The target is a DUF4259 domain-containing protein from Pirellulaceae.

Target sequence (residues cited without a prefix): MGAWGYEIFDNDTACDWLDSLTVCDDLSWIETTLETSINAEDHLDVDQASEALAACEAIAHLRGRPGLHEASLDQLNRWVDRHKHLNTDHLVPLATQALARITSDDCQLKQQWQQTDQFEQWVATVEDVGRRIV

Starting antibody Fv (heavy chain H: and light chain L:, each numbered sequentially): VH: QVQLLESGGGLVQPGRSLRLSCAASGFTLDRRSMHWVRQPPGKGLEWVSGSWPDGSPTVYADSVKGRFTISRDSAKNSLHLQMNSLRVEDTALYYCAKKKRKLSSGGLLARFFDIWGQGTMVTVSS VL: AIRMTQSPSSLSASVGDRVTITCRASQSVYSDLNWYQQKPGKAPNLLIYAASSLQSGVPSRFSGSGSGTDFTLTISSLQPEDFATYYCQQVDRVPYTFGGGTKVEIK

Predicted complex (target, then binder):
């Protein structure tokens, strides 16, 4: 089992991504994560999409708009507090492009959620973070 | 059964190089945070280096920075430590360790080393 | 790097005694503090993670407390198998530093 819910950090991949973020001193891990999802050939896999959603939430936190379910993430909050001085404007178009891939028909994470009775909740989660990064 | 098995230790002269290997079985390294921890004879534990999944930084203790290189081999499911310009103070039992993370309902991402190998001994002497 | 200071460096106690080991960080590590037990000739074993959470399979006589800079490992009733060296470790930020260790000897 790699996921236990439809929220952004309800899976092992997002939690591993956050652990990796904690050793970064700049925005490059967020940038690399988003660029990987934007540039994925053929399809966007489950892990790539999950990491991109985590990166989008980190951007929302940096911009002062943490998600209701993500606002209590201690390590993310500490990392964000240390890096709030960084300019995040260039991350918004990257995150927007990544979210477009995540909601497209070639995204395997979307395909997995479409096969469940929680698909609408997952879509709402993705749309919510998209509103919070703008 | 999850296990880590270190190899490649030995007796070497100062200034020489040695490459340690850590073979993982029962799990894949690909998405795991993997670390080297050493223990000089009769002394305490010292974190040496860490490797996070692909695209993440590798990190080193100041005492080994510039001399040691941590790497992974996905095909062999193994972690490596290239140790160059060895010094007498690098003499230690070298452990390979897997870091686990566990998200609590309160939002704390707990991190700890849950699986350790038995270590491989490196002796640096004239 | 965050310095971790353990006290005492060694102690002797009788079976049944309450044993307390302390660990102090040079700056706050929040609750990102682990405790390990190491017996002679063996790799360390995790006892406590996140300052106070007991690892699966660890006897309930072990407990951890503290946050910020000051942490305590307690053994409520010392047993013969508790002869070992104990290490704290902070994992708030790299390098993940260990305390110097506390050797517990059974009288």
């Amino acid at each position: 089992m790699g996921a236990w819910g439809y929220e952004i950090f309800d899976n092992d991949t997002a939690c591993d991504w956050l652990d990796s973020l904690t050793v970064c001193d700049d925005l490059s891990w967020i940038e690399t994560t988003l660029e990987t999802s934007i540039n994925a050939e053929d399809h966007l896999d489950v892990d790539q999409a999950s990491e991109a959603l985590a990166a989008c939430e980190a951007i929302a936190h940096l911009r002062g708009r943490p998600g209701l379910h993500e606002a209590s993430l201690d390590q993310l909050n500490r990392w964000v507090d240390r890096h709030k001085h960084l300019n995040t404007d260039h991350l918004v178009p990257l995150a927007t492009q990544a979210l477009a891939r995540i909601t497209s028909d070639d995204c395997q994470l979307k395909q997995q959620w479409q096969q469940t009775d929680q698909f609408e909740q997952w879509v709402a989660t993705v749309e919510d973070v998209g509103r919070r990064i703008v | 059964q999850v296990q880590l098995l270190e190899s490649g230790g030995g007796l070497v002269q100062p200034g020489r190089s040695l490459r340690l290997s850590c073979a993982a079985s029962g799990f894949t390294l690909d998405r795991r945070s993997m670390h080297w921890v050493r223990q000089p004879p009769g002394k305490g534990l010292e974190w040496v280096s860490g490797s996070w999944p692909d695209g993440s930084p590798t990190v080193y203790a100041d005492s080994v920075k510039g001399r040691f290189t941590i790497s992974r081999d996905s095909a062999k499911n193994s972690l490596h430590l290239q140790m160059n310009s060895l010094r007498v103070e690098d003499t230690a039992l070298y452990y390979c360790a897997k870091k686990k993370r566990k998200l609590s309902s309160g939002g704390l991402l707990a991190r700890f080393f849950d699986i350790w190998g038995q270590g491989t001994m490196v002796t640096v002497s004239s | 790097a965050i310095r971790m200071t353990q006290s005492p460096s060694s102690l002797s106690a009788s079976v049944g005694d309450r044993v307390t080991i302390t660990c102090r960080a040079s700056q706050s590590v929040y609750s990102d503090l682990n405790w390990y037990q190491q017996k002679p000739g063996k790799a360390p074993n995790l006892l406590i993670y996140a300052a106070s959470s007991l690892q699966s399979g660890v006897p309930s006589r072990f407990s951890g407390s503290g946050s910020g800079t000051d942490f305590t490992l307690t053994i409520s009733s010392l047993q013969p198998e508790d002869f070992a060296t104990y290490y704290c470790q902070q994992v708030d930020r790299v390098p993940y530093t260990f305390g110097g260790g506390t050797k517990v000897e059974i009288k």

Every structure and binding effect described here was predicted by computer, not measured.

The first step combined H:G55T, at a CDR-H2 glycine that grazed W29, with H:L103F, at a CDR-H3 leucine resting against C15 and L73. Predicted affinity fell sharply. The complex could not be modelled reliably, so there were no new contacts to interpret. Both mutations added bulk, and either may have crowded its surroundings.

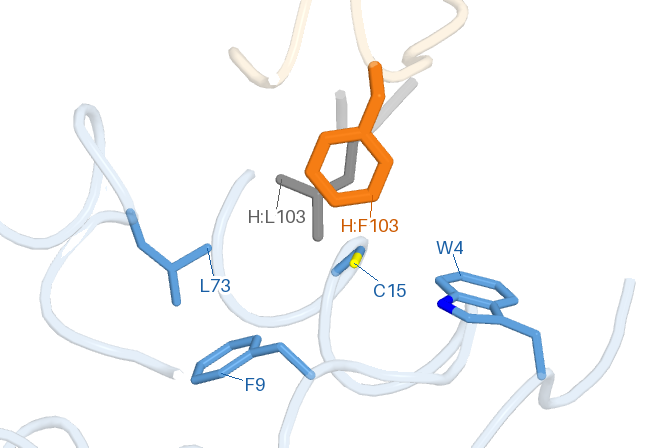
H:L103F beside W4, F9, C15 and L73, with the old side chain in gray, the new one in orange and target residues in blue. Here and below, any dashes link polar atoms that lie close in one sampled model; the discussion ignores those that don't recur across predictions.

Step 2 made H:R101K and H:G107H in CDR-H3. The arginine had formed salt bridges with D12 and D16, hydrogen-bonded to the D12 backbone and touched C15, while the glycine shared a backbone hydrogen bond with D74. This variant was a poorer predicted binder. Histidine kept the D74 bond and added contact with S72, but lysine lay along D16 and D19, bridging only to D16. Arginine's broad guanidinium group probably spans neighboring acids better than lysine's single amine.

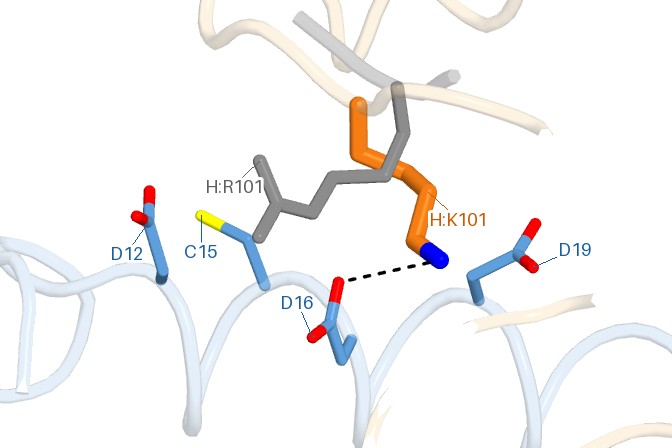
H:R101K with D12, C15, D16 and D19.

Step 3 introduced H:K99Y, H:R101D and H:L109Y. H:K99 had paired with D19, and H:R101 with D12 and D16. H:L109 had nestled among C15, L18, D19 and Q75, its backbone hydrogen-bonded to Q75. The trio was predicted to diminish binding greatly, and no dependable bound structure emerged. Removing positive charges and adding a negative one opposite an acidic helix is a plausible cause, as is the larger ring at H:109.

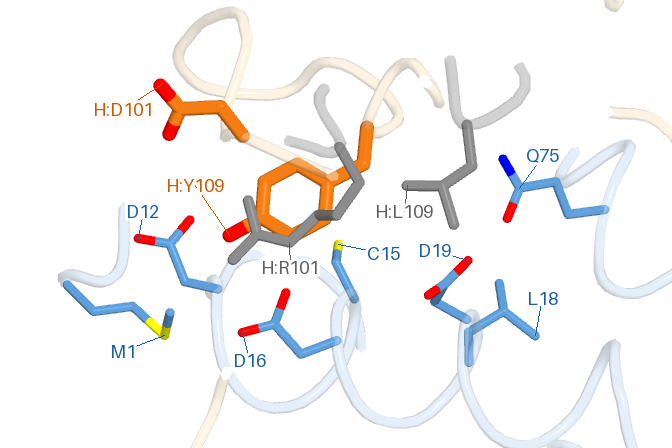
H:L109Y and H:R101D near D12, C15, D16, L18, D19 and Q75.

In step 4, H:R101K was joined by H:R31D, at a CDR-H1 arginine paired with D47, and H:S56K, at a serine hydrogen-bonded to S20. The set was expected to hurt. H:K101 again missed D12, H:D31 lost the D47 salt bridge and only brushed D16, and H:K56 lay against S20 and W29. The lost charge pairs seem the likeliest explanation.

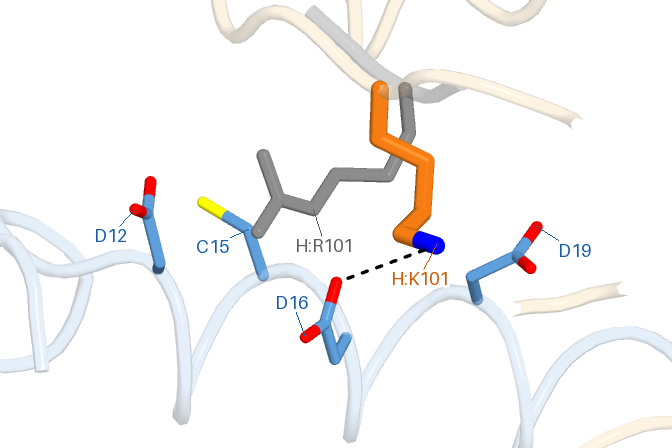
H:R101K alongside D12, C15, D16 and D19.

Step 5 changed CDR-H2 with H:D54Y and H:S56G. The aspartate had only skimmed W29, and the serine had its hydrogen bond to S20. Predicted affinity rose substantially, making this the current lead. The tyrosine lightly touched W29, D47 and E51, and the glycine grazed W29. Nearby, H:V59 gained contact with V23 as H:P57 left C24. These modest shifts hardly explain so large a gain, but removing a negative charge near an acidic surface may have relieved repulsion.

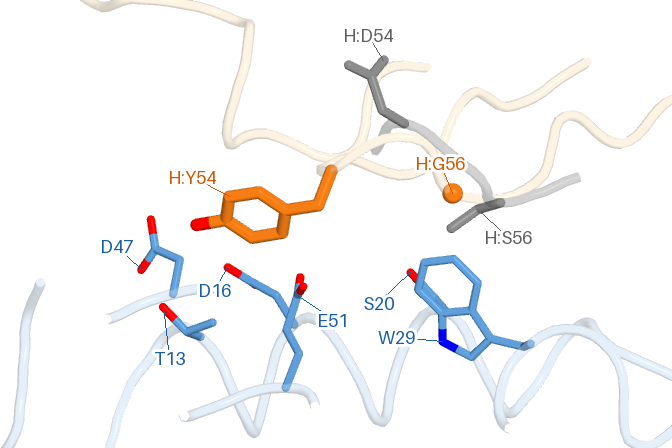
H:D54Y and H:S56G with D16, S20, W29, D47 and E51.

Step 6 tried H:G56S, H:L108S and L:S31K. The glycine had been at the edge of W29, the leucine had loosely touched D74, Q75 and R78, and the CDR-L1 serine had no lasting target contact. The result was a much poorer predicted binder. Both new serines made only glancing contacts and the lysine made no persistent ones, leaving the drop unexplained by contacts. One possibility is that extra positive charge was unwelcome in the loop facing R78.

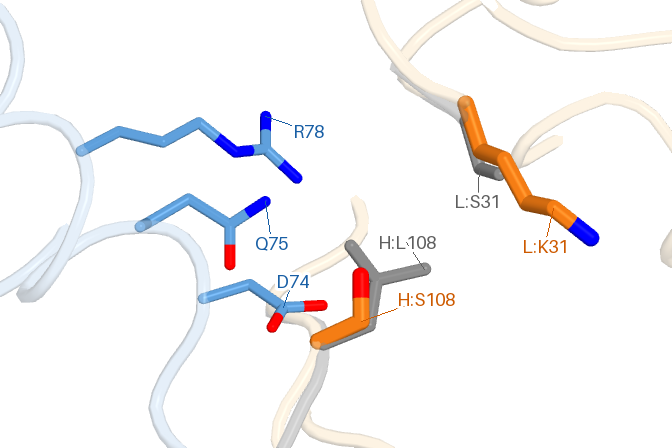
H:L108S and L:S31K with D74, Q75 and R78.

Step 7 paired H:G56L, at the glycine bordering W29, with H:L109P, at the leucine seated among C15, L18, D19 and Q75. These were expected to hurt badly, and the binding arrangement became too uncertain to read. Proline lacks a backbone NH and restricts loop shape, so it may have disrupted the hydrogen bond to Q75 as well as the leucine's fit.

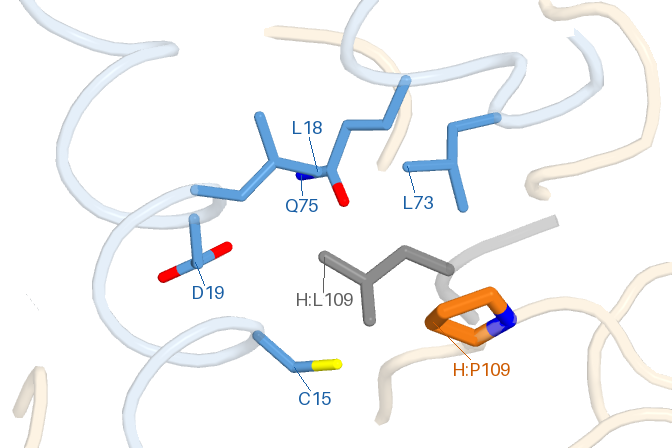
H:L109P with C15, L18, D19, L73 and Q75.

Step 8 brought H:G55S, H:R101L and H:G107P. The glycines had respectively grazed W29 and bonded to the D74 backbone, while the arginine had bridged D12 and D16. Predicted affinity fell steeply. Serine still skimmed W29 and proline preserved the D74 bond, but leucine merely leaned on D16 and D19, and H:L109 loosened from D19 and Q75. A hydrocarbon side chain cannot form salt bridges, which probably contributed, and proline may have distorted the loop.

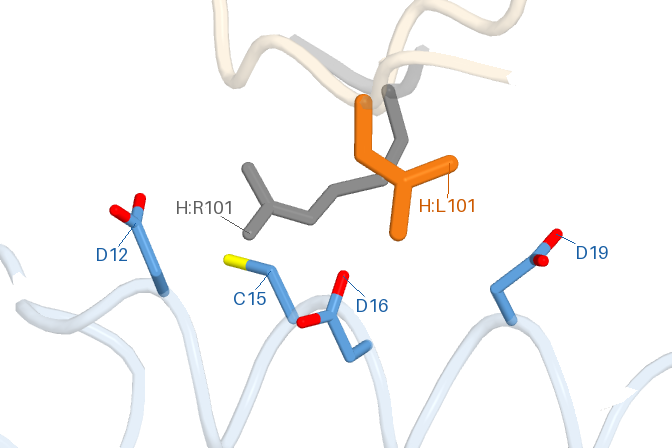
H:R101L with D12, C15, D16 and D19.

Step 9 revisited H:G56S and H:L108S, at the light contacts with W29 and the D74 region, and added H:P53V, where proline had brushed S20 and W29. The combination was predicted to boost binding and became the current lead. Valine settled against D16 and H:P57 gained S20 and W29, while the serines stayed peripheral. Since step 6 made the same serine mutations on the same lead, the contrast points to a benefit from H:P53V, a cost from L:S31K, or both. Replacing proline may have let CDR-H2 sit closer.

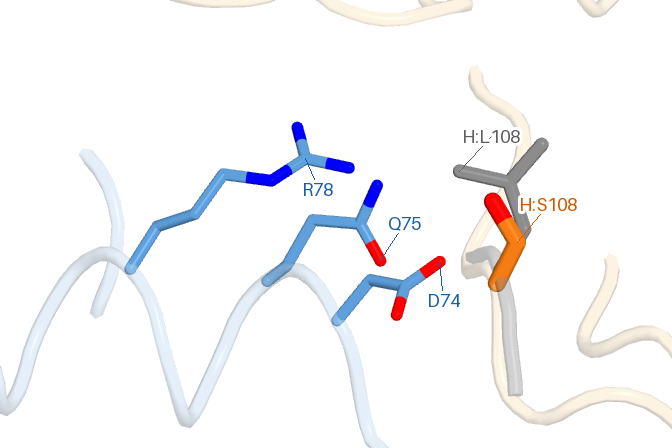
H:L108S with D74, Q75 and R78.

Step 10 made H:S108R, at the serine skirting D74 and Q75, and L:D92Q, at a CDR-L3 aspartate paired with R78. The pair was predicted to diminish binding severely. The arginine did gain a salt bridge to D74, but glutamine only brushed R78 and R82, and L:R93 now sat near the like-charged R82. This basic patch appears to need a negative partner, and a new bridge elsewhere did not compensate.

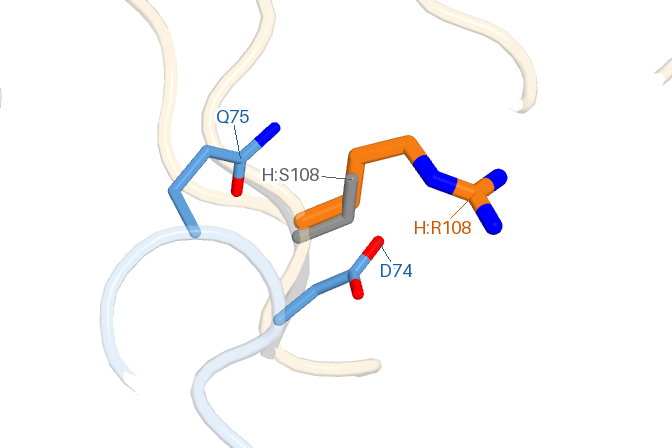
H:S108R with D74 and Q75.

Step 11 placed aromatic rings in CDR-H3 through H:L103W and H:S108F. The leucine had rested on C15 and L73, and the serine had grazed D74 and Q75. This was a far poorer predicted binder. Phenylalanine lay against D74 and Q75, but tryptophan held C15 and L73 only loosely. H:L109 slipped from D19 and Q75, and H:P57 from V23. Together with step 1, this suggests limited room for a ring at H:103, though neither step tested it alone.

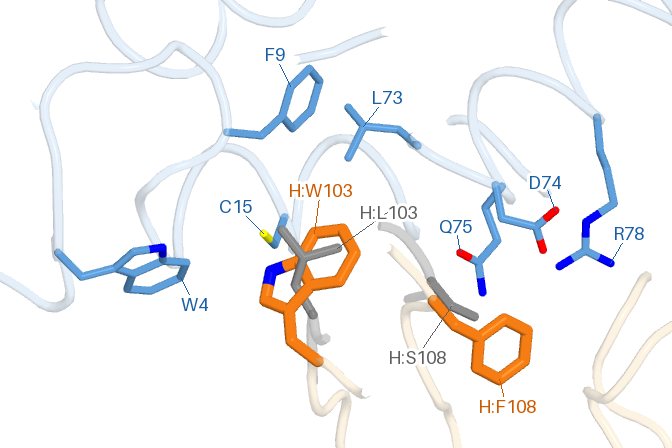
H:L103W and H:S108F with W4, F9, C15, L73, D74 and Q75.

Step 12 combined H:A110L with L:R93Y, both at residues without a stable target contact. They were expected to help, and the variant became the current lead. The leucine still made no lasting contact, whereas the tyrosine hydrogen-bonded to D25. H:S108 also gained a bond to D74, although L:D32 lost its bond to Q75 and H:L103 left L73. Tyrosine may have helped both by reaching D25 and by removing positive charge near R82, but an indirect effect of the leucine remains possible.

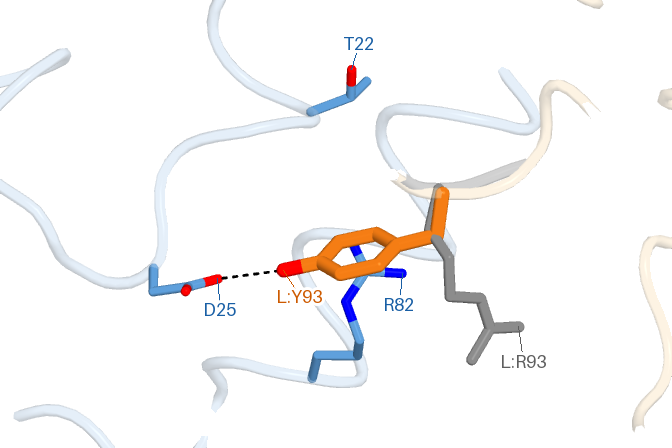
L:R93Y with T22, D25 and R82.

Step 13 made H:Y54I, H:L109I and L:Y30W. The old residues had respectively brushed D47, sat among L18, D19 and Q75, and lain against R78. Predicted affinity fell. H:I109 and L:W30 kept their predecessors' contacts, while H:I54 skimmed W29. Despite a new salt bridge from H:R31 to E51, H:W52 lost its hydrogen bonds to D19 and H:V53 left D16, so a shift in CDR-H2 may have been responsible.

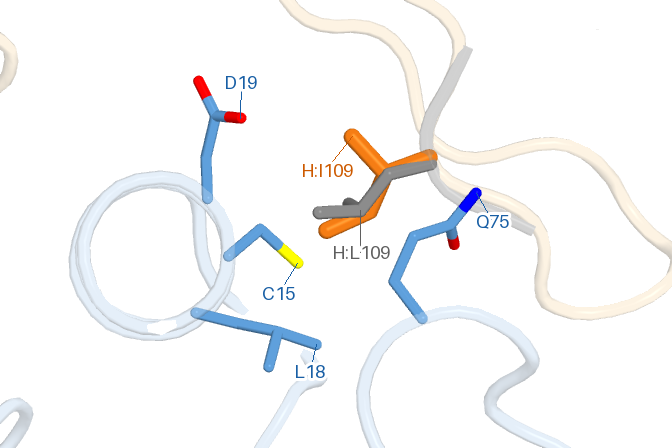
H:L109I with C15, L18, D19 and Q75.

Step 14 tested H:G107A, at the glycine bonded to the D74 backbone, with L:Y93S, at the tyrosine bonded to D25. The changes were predicted to diminish binding. Alanine retained the backbone bond and added contact with S72 and L73, but serine no longer engaged the target. It was probably too short to reach D25, although a cost from giving up glycine's flexibility cannot be excluded.

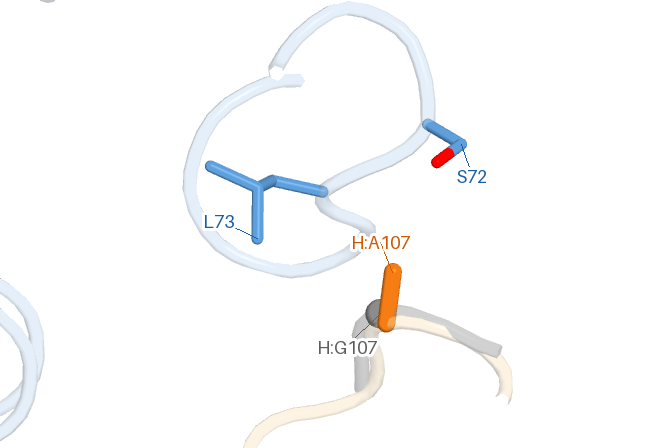
H:G107A with S72 and L73.

Step 15 combined H:W52I, H:R101K and H:R111F. Tryptophan had covered D19, S20 and V23 and hydrogen-bonded to D19, H:R101 had gripped D12 and D16, and H:R111 had paired with D19. The trio was expected to hurt considerably. Lysine kept both acids this time but lost the bond to the D12 backbone. Isoleucine and phenylalanine still touched D19 but offered it no hydrogen bond or charge. Covering a carboxylate while removing its polar partners was probably costly.

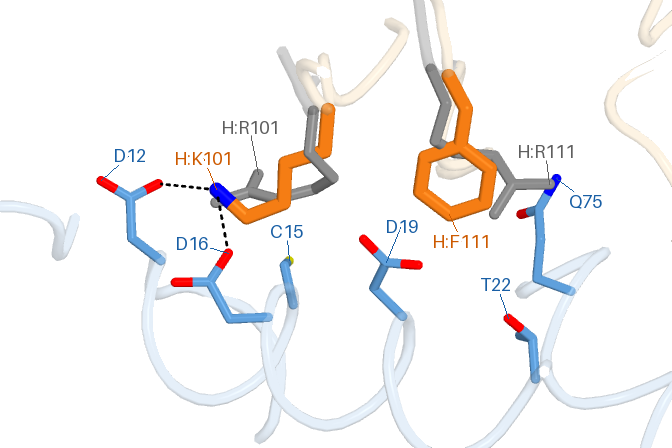
H:R101K and H:R111F with D12, C15, D16, D19, T22 and Q75.

The best design overall came from step 12. It carried H:P53V, H:D54Y, H:L108S, H:A110L and L:R93Y, with H:56 back to serine, and was a far better predicted binder than the start, with a confidently modelled interface.

Final sequence: VH: QVQLLESGGGLVQPGRSLRLSCAASGFTLDRRSMHWVRQPPGKGLEWVSGSWVYGSPTVYADSVKGRFTISRDSAKNSLHLQMNSLRVEDTALYYCAKKKRKLSSGGSLLRFFDIWGQGTMVTVSS VL: AIRMTQSPSSLSASVGDRVTITCRASQSVYSDLNWYQQKPGKAPNLLIYAASSLQSGVPSRFSGSGSGTDFTLTISSLQPEDFATYYCQQVDYVPYTFGGGTKVEIK

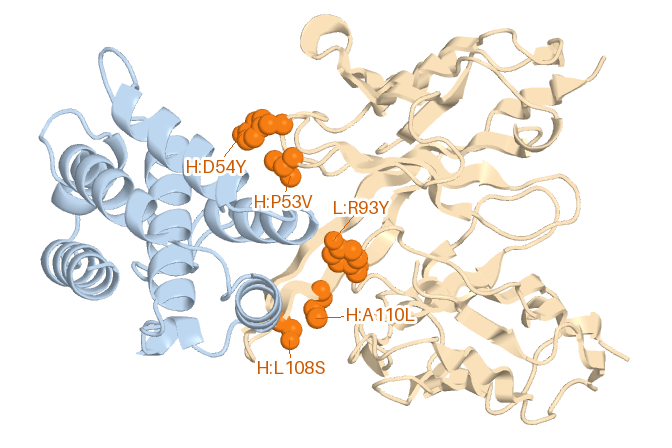
The final complex, with the target in pale blue, the binder in pale orange and side chains that differ from the start as orange spheres.

The predictions favor a binder that matches this target's charges patch by patch. The acidic helix is best met by arginine at H:101 for D12 and D16, and by H:K99, H:R111 and the hydrogen-bonding H:W52 around D19, while H:R31 pairs with D47. R78 calls for the opposite charge, supplied by L:D32 and L:D92, with L:Y30 alongside.

Between these charges, the modelled interface favors leucines at H:103 and H:109 against C15, L18 and Q75, glycine at H:107 beside D74, and compact nonpolar residues at H:57, H:59 and L:94 around V23. At the edges, the improved designs had valine at H:53, tyrosine replacing the acid at H:54, serine at H:108 and a tyrosine reaching D25 from L:93.

The changes to avoid, by these predictions, are stripping polar partners from D12, D16 or D19, making the light chain more positive near R78 and R82, and putting large rings or prolines into the contacting stretch of CDR-H3. Because every step changed several residues, these preferences are inferred from combinations.